# Substitutions in a minibinder against ribosomal protein uL22c

The target is the large ribosomal subunit protein uL22c from Nitzschia.

Target sequence: MMTQQYYKAIIKYVKMSPLKIRRVINQIRGCSYENALMIIRFLPYRATKPIWKLINSAVANAVYQKKLDKKKLFITQIFVNEGPKLKKLRFRAKGKTNKVLKPTSHITIALKEQI

Starting binder: GDEDEDEDEDEEEEEEEIRALIKKIVAEVIAEEGKDSGKKNASITASQFNILRPIARVYLDMIKAGEVSEEEMRQTLRDAVKEFLKENAEEADQ

Structure prediction before any mutation:
Amino acid sequence: MMTQQYYKAIIKYVKMSPLKIRRVINQIRGCSYENALMIIRFLPYRATKPIWKLINSAVANAVYQKKLDKKKLFITQIFVNEGPKLKKLRFRAKGKTNKVLKPTSHITIALKEQI
Amino acid sequence: GDEDEDEDEDEEEEEEEIRALIKKIVAEVIAEEGKDSGKKNASITASQFNILRPIARVYLDMIKAGEVSEEEMRQTLRDAVKEFLKENAEEADQ
């Protein structure tokens, strides 16, 4: 039985820590793409925006490239890895300066048809 | 270890509280909408209920962090339930 048509996509260099992204994707892992969009519609996190874009782009590409049924797609995998950190100086009182590392993240999503 | 096990037990209690909270809010909104329609009580699908669970969990965590109020959570959940009931009514008209 042919069961997996599988589409994988990644967005790199998202300017957020993996922790902030992980708290959103943990809520949508294993959901249909439609349910996932509904969940993040009501979540108040800034991380919802890049994840919303990733899901919609991945679904469109899955339909276009793999001819998958949009209505049957679900998120089989979604995870975040740490990307490179950016050094930034933060001004502090009394002339002291601290170096602050600004995190980035890479988000990976895998879509599959539910049969 | 043991600290991880204690955290798992606390999470189970929170899931029970979340489920009870959602059931209460769903019942409240359905009762309000039933008065307006005068029809038999509408219902929320299992899929729609599963959408509400993670939303409630996130808001409870934010309440513990002092980022949102309990009233904001309850209003968000009520709004989501109303959206779902509206969607269900439109499908029934098909």
């Amino acid at each position: 039985m042919m069961t997996q048509q599988y589409y994988k996509a990644i967005i790199k260099y998202v300017k957020m820590s993996p922790l902030k992204i992980r708290r959103v994707i943990n809520q949508i892992r294993g959901c249909s793409y439609e349910n996932a969009l509904m969940i993040i519609r009501f979540l108040p996190y800034r991380a919802t925006k890049p994840i919303w874009k990733l899901i919609n782009s991945a679904v469109a590409n899955a339909v276009y490239q793999k001819k998958l049924d949009k209505k049957k797609l679900f998120i089989t995998q979604i995870f975040v890895n740490e990307g490179p950190k950016l050094k930034k100086l933060r001004f502090r009182a009394k002339g002291k300066t601290n170096k602050v590392l600004k995190p980035t993240s890479h988000i990976t999503i895998a879509l599959k048809e539910q049969i | 270890g043991d600290e991880d096990e204690d955290e798992d037990e606390d999470e189970e209690e929170e899931e029970e509280e979340i489920r009870a909270l959602i059931k209460k809010i769903v019942a409240e909104v359905i009762a309000e909408e039933g008065k307006d329609s005068g029809k038999k009580n509408a219902s929320i699908t299992a899929s729609q209920f599963n959408i509400l669970r993670p939303i409630a969990r996130v808001y409870l965590d934010m309440i513990k962090a002092g980022e949102v109020s309990e009233e904001e959570m309850r209003q968000t959940l009520r709004d989501a339930v109303k959206e779902f009931l509206k969607e269900n009514a439109e499908e029934a008209d098909q």

Every structure and effect described here is computed, not measured.

## 1. Glu9→Leu + Asp36→Ala + Thr76→Gly

The complex bearing Glu9→Leu + Asp36→Ala + Thr76→Gly is predicted to be looser than with the parent, the best design so far, which stays. The variant has no reliable pose. Only Thr76, on helix 3, has a steady partner in the parent, target Phe42. Glycine removes that side chain, although the helix 1 substitutions may also contribute.

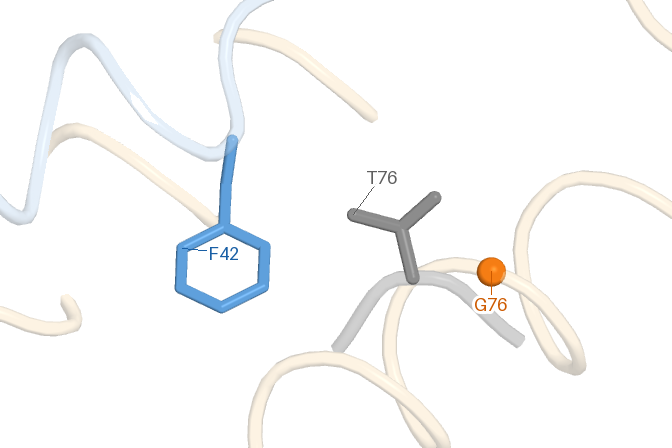
Thr76→Gly, overlaid on the parent's pose beside target Phe42, with the old side chain gray, the new orange and the target blue. In every panel, a dashed line is a polar contact in that particular model; the text counts only contacts that most of the models share.

## 2. Thr76→Ser

Predicted binding deteriorates after Thr76→Ser, and the parent remains. Serine keeps the hydroxyl but lacks a methyl group, which may help this parent pack against target Phe42. With the pose uncertain, that explanation is tentative.

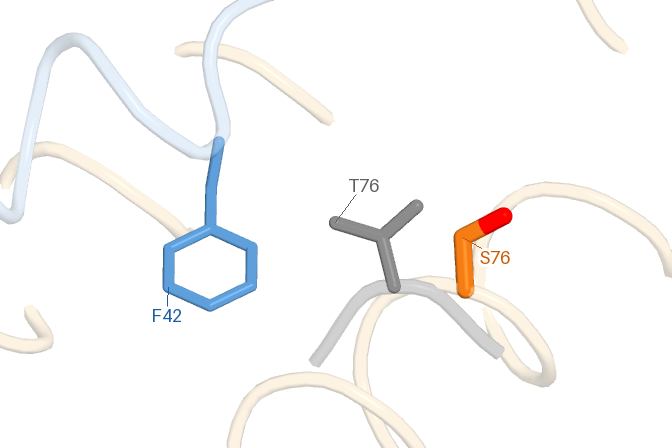
Thr76→Ser, overlaid on the parent's pose beside target Phe42.

## 3. Ile51→Phe + Met62→Val + Ala80→Val

If tested, Ile51→Phe + Met62→Val + Ala80→Val is expected to fall far behind the parent, so it is dropped. Three packing sites change together: Ile51 against target Asn35, Met38 and Ile39; Met62 against target Pro44 and Tyr45; and Ala80 against target Phe42. No dependable pose emerges, and no single substitution can be blamed.

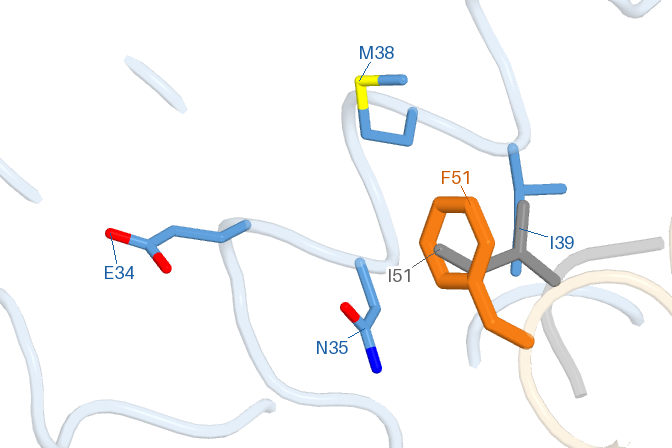
Ile51→Phe, overlaid on the parent's pose near target Glu34, Asn35, Met38 and Ile39.

## 4. Asp61→Glu + Ala65→Asp

The prediction places Asp61→Glu + Ala65→Asp above the parent, and both are carried forward. Neither helix 2 position previously holds a steady contact. Now Asp65 forms a salt bridge with target Arg23, which Glu61 grazes. Binder Glu67 also pairs with this arginine, and binder Val58 packs against it. An acidic cluster around the positive charge plausibly explains the gain.

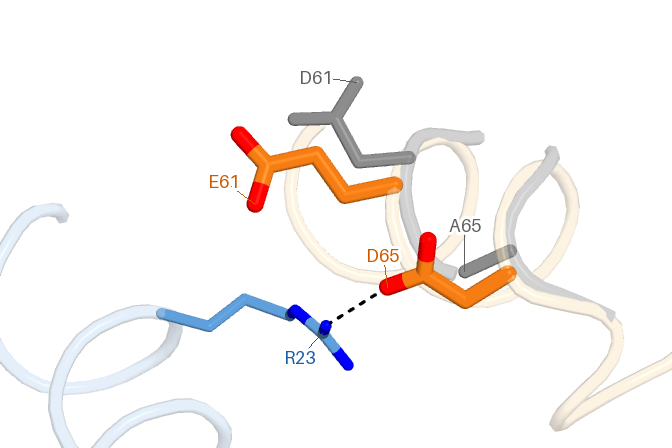
Asp61→Glu + Ala65→Asp beside target Arg23, with the old binder overlaid on the new pose.

## 5. Thr76→Leu

Set against the parent, Thr76→Leu is predicted to be far worse and is discarded. Threonine's contact with target Phe42 gives way to an unsettled pose. Leucine could suit an aromatic neighbour, but here it may be too bulky.

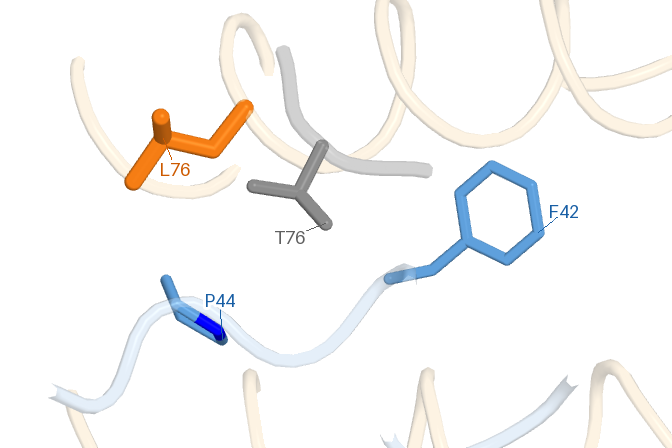
Thr76→Leu near target Phe42 and Pro44.

## 6. Ala80→Gly + Glu87→Asp

The Ala80→Gly + Glu87→Asp variant is predicted to bind much more weakly and is not kept. In the parent's helix 3, Ala80 lies against target Phe42 and Glu87 brushes target Met38; the variant cannot be placed reliably. Glycine removes a packing methyl, and both new residues favor helices less, so either could be responsible.

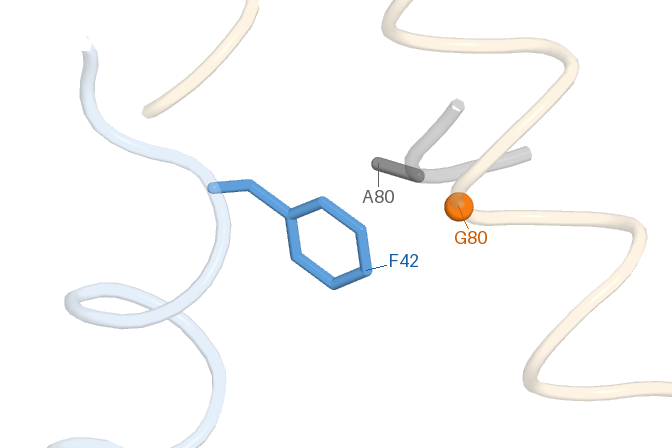
Ala80→Gly beside target Phe42.

## 7. Ile55→Val + Thr76→Ile

With Ile55→Val + Thr76→Ile, the modelled complex is likely looser, and the parent stands. Val55, on helix 2, still meets target Ile39, Phe42 and Leu43, and Ile76 still meets Phe42. However, binder Asp65 and Val58 lose target Arg23, and binder Tyr59 loses target Leu43. Reshaping the hydrophobic centre may shift helix 2.

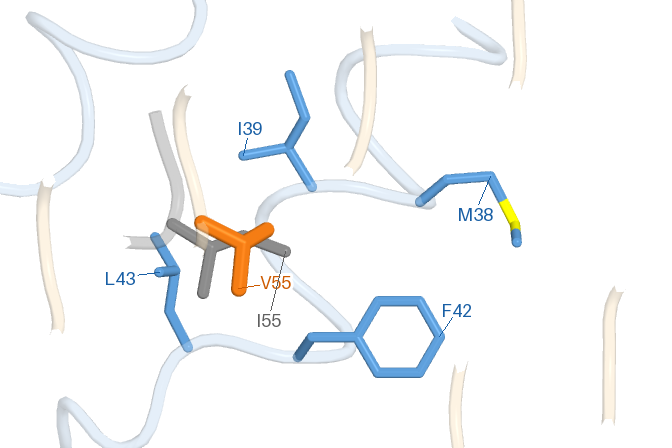
Ile55→Val among target Met38, Ile39, Phe42 and Leu43.

## 8. Tyr59→Trp

Modelled binding improves after Tyr59→Trp, giving a new parent. This helix 2 residue keeps its packing against target Leu43 and Pro44 and adds a hydrogen bond to the backbone of target Phe42. The indole offers both a broad nonpolar face and an NH donor, which probably suits this site. Binder Met62 also reaches target Ala47.

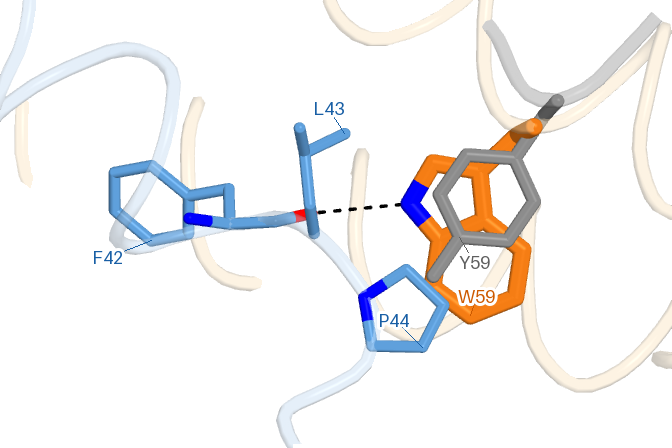
Tyr59→Trp beside target Phe42, Leu43 and Pro44.

## 9. Glu87→Arg

In a test, Glu87→Arg would be expected to trail the parent badly, so it is set aside. Glutamate only skims target Met38, and arginine skims target Glu34 as well, without a salt bridge. Despite some new packing elsewhere, binder Ile51 loses Met38, and binder Pro54 and Arg57 lose target Gln27. The cost may come from this wider rearrangement.

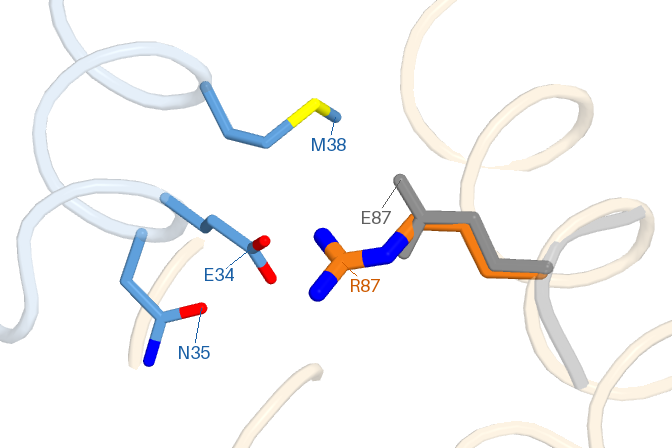
Glu87→Arg near target Glu34, Asn35 and Met38, with the old binder overlaid on the new pose.

## 10. Met62→Trp + Glu67→Asp

Computation puts Met62→Trp + Glu67→Asp below the parent, which is retained. Trp62 keeps target Pro44 and Ala47 but exchanges Arg23 for Arg46. In the adjoining loop, the shorter Asp67 trades its salt bridge with target Arg23 for bridges with target Lys20 and Arg46. The new partners apparently fail to compensate for leaving Arg23.

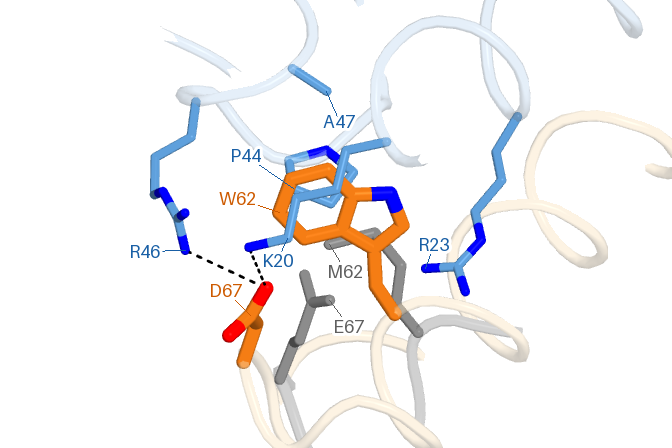
Met62→Trp + Glu67→Asp among target Lys20, Arg23, Pro44, Arg46 and Ala47.

## 11. Glu67→Ala + Ala80→Lys

Relative to the parent, Glu67→Ala + Ala80→Lys is computed to be much worse and is abandoned. Ala67 cannot bridge to target Arg23, and Lys80 puts a long, charged chain where a methyl meets target Phe42. Either might explain the lack of a credible pose.

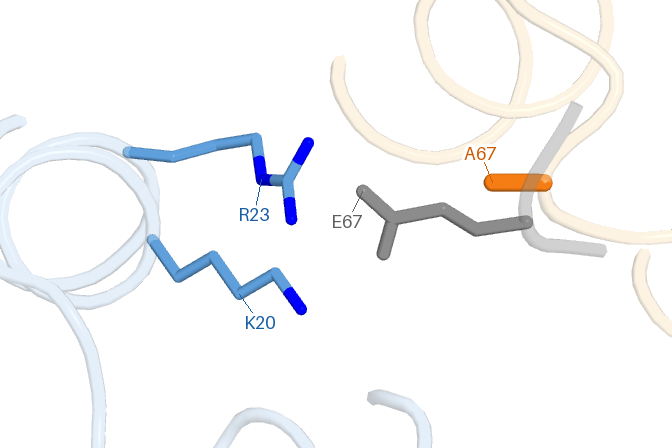
Glu67→Ala, overlaid on the parent's pose near target Lys20 and Arg23.

## 12. Ser47→Glu

The Ser47→Glu variant probably binds less well, according to the prediction, and is not adopted. Ser47, on helix 2, has no steady partner in this parent, whereas glutamate hydrogen-bonds to target Asn35. Binder Met62 loses target Ala47, but the contacts do not clearly explain the decline.

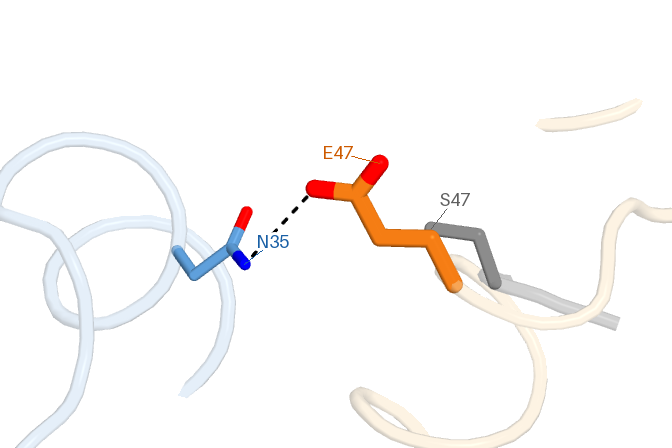
Ser47→Glu beside target Asn35.

## 13. Glu17→Lys + Ile22→Val + Pro54→Ala

The complex carrying Glu17→Lys + Ile22→Val + Pro54→Ala is predicted to be tighter, and all three enter the parent. The two helix 1 positions make no steady target contact before or after. Ala54 keeps target Ile39 but loses Gln27, while binder Val58 gains target Val24 and binder Met62 loses target Ala47. Removing a proline may regularize helix 2, though its contribution is not isolated.

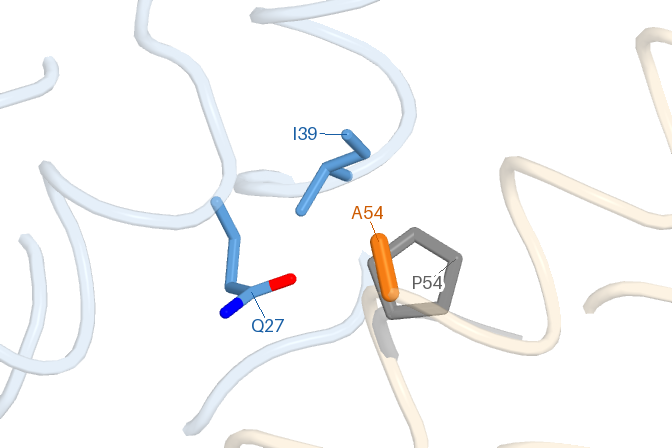
Pro54→Ala near target Gln27 and Ile39.

## 14. Thr76→Met

Computed binding weakens after Thr76→Met, so threonine stays. Methionine still rests on target Phe42, and binder Ile55 and Trp59 gain target Leu43, but binder Val58 and Met62 lose target Arg23. As with the other large replacements here, extra bulk may disturb the fit.

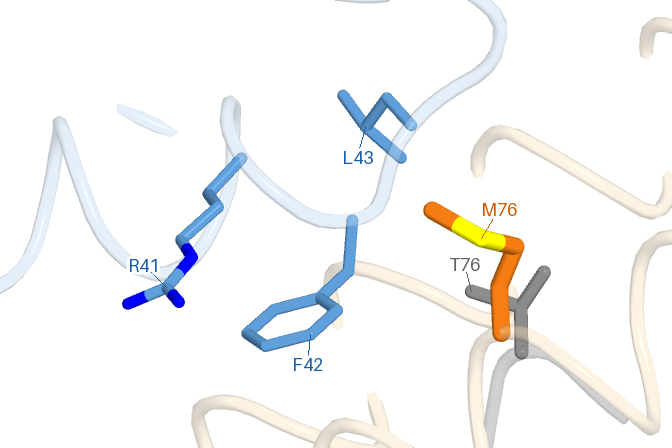
Thr76→Met near target Arg41, Phe42 and Leu43.

## 15. Glu83→Lys

If tested, Glu83→Lys is predicted to finish behind the parent, which is kept. Glu83, on helix 3, forms a salt bridge with target Arg41 and lies against target Phe42. Lysine packs against both and against target Met38, but brings positive charge close to Arg41. Replacing attraction with repulsion probably outweighs the added packing.

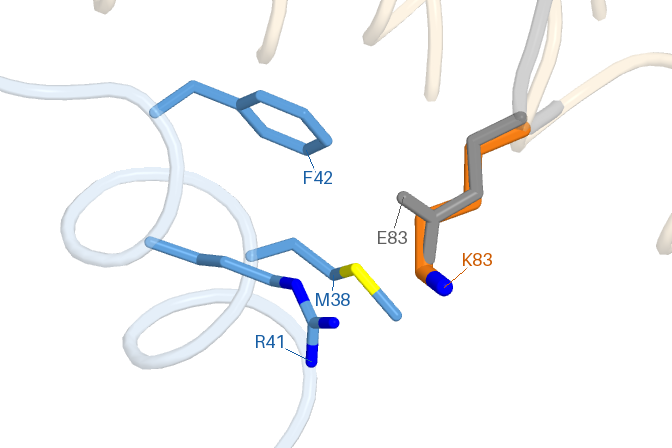
Glu83→Lys beside target Met38, Arg41 and Phe42.

## 16. Thr76→Ser

The prediction now ranks Thr76→Ser above the parent, and it is carried forward. Where threonine packs against target Phe42, serine hydrogen-bonds to its backbone. Binder Asp79 gains Phe42, Ala54 regains target Gln27 and Met62 regains target Ala47, while Ile51 loses target Met38. The same substitution fares worse in variant 2, so its value evidently depends on background. The intervening changes may hold the binder where a small hydroxyl can reach the backbone.

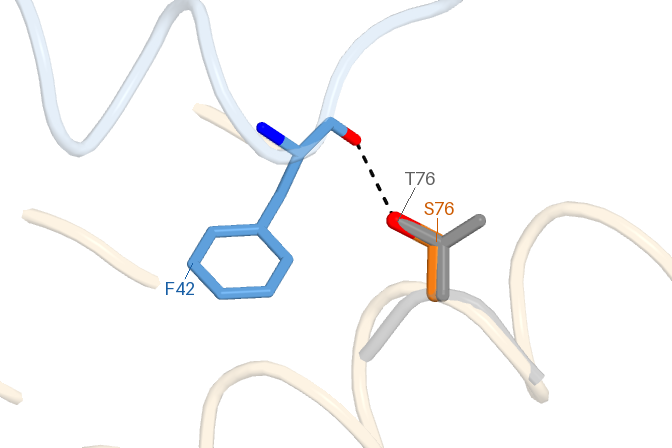
Thr76→Ser beside target Phe42.

## 17. Met62→Ile + Asp79→Asn

Compared with the parent, Met62→Ile + Asp79→Asn is predicted to be far worse and is rejected. Asn79 preserves the contact with target Phe42, but Ile62 keeps only target Pro44, losing Arg23 and Ala47. Binder Glu67 loses its salt bridge with target Arg23 and its backbone hydrogen bond with target Arg46. Isoleucine may lack methionine's reach, although the lost charge at 79 could also matter.

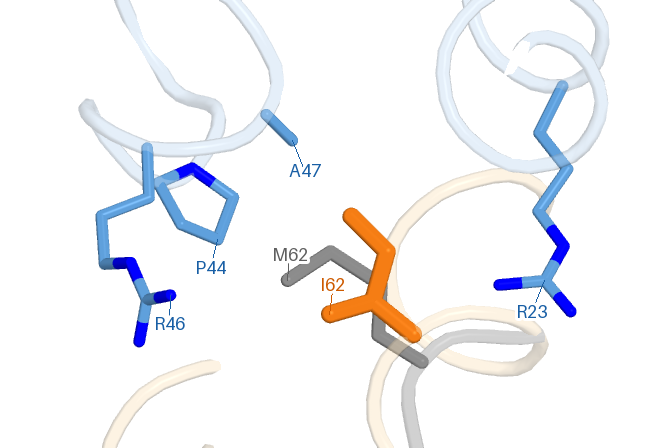
Met62→Ile near target Arg23, Pro44, Arg46 and Ala47.

## The final design and the target's preferences

Variant 16 is the best overall, predicted to bind far better than the starting design.

Final binder: GDEDEDEDEDEEEEEEKIRALVKKIVAEVIAEEGKDSGKKNASITASQFNILRAIARVWLEMIKDGEVSEEEMRQSLRDAVKEFLKENAEEADQ

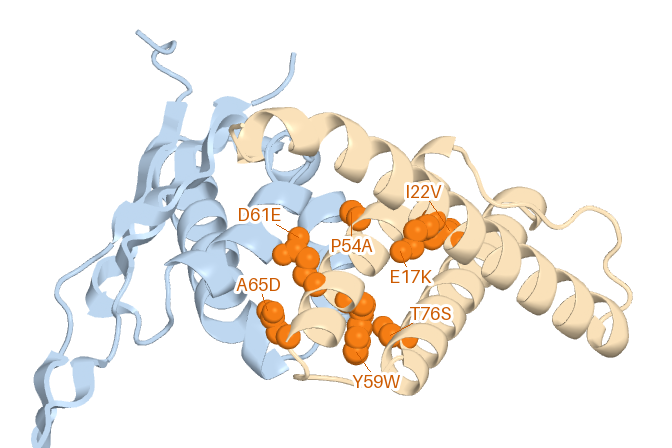
The whole final complex, with the target pale blue, the binder pale orange and side chains that differ from the start as orange spheres.

The predictions favor a nonpolar centre flanked by acids. Binder Ile51, Ala54, Ile55, Val58 and Phe84 cover a target surface that includes Met38, Ile39, Phe42 and Leu43, with Arg57 hydrogen-bonding to target Gln27. Target Phe42 appears to want small neighbours, Ser76 and Ala80, and hydrogen bonds to its backbone from Trp59 and, in this background, Ser76. Target Arg23 is best served by binder Glu61, Asp65 and Glu67 alongside the flexible Met62, and target Arg41 by binder Glu83.

The predictions disfavor bulk at binder position 76, positive charge at 83 or 87, and glutamate at 47. Replacements of Met62, Glu67 or Ala80 also fare poorly, though only ever tried in combination. Added contacts do not ensure a predicted gain, particularly when the hold on target Arg23 is lost.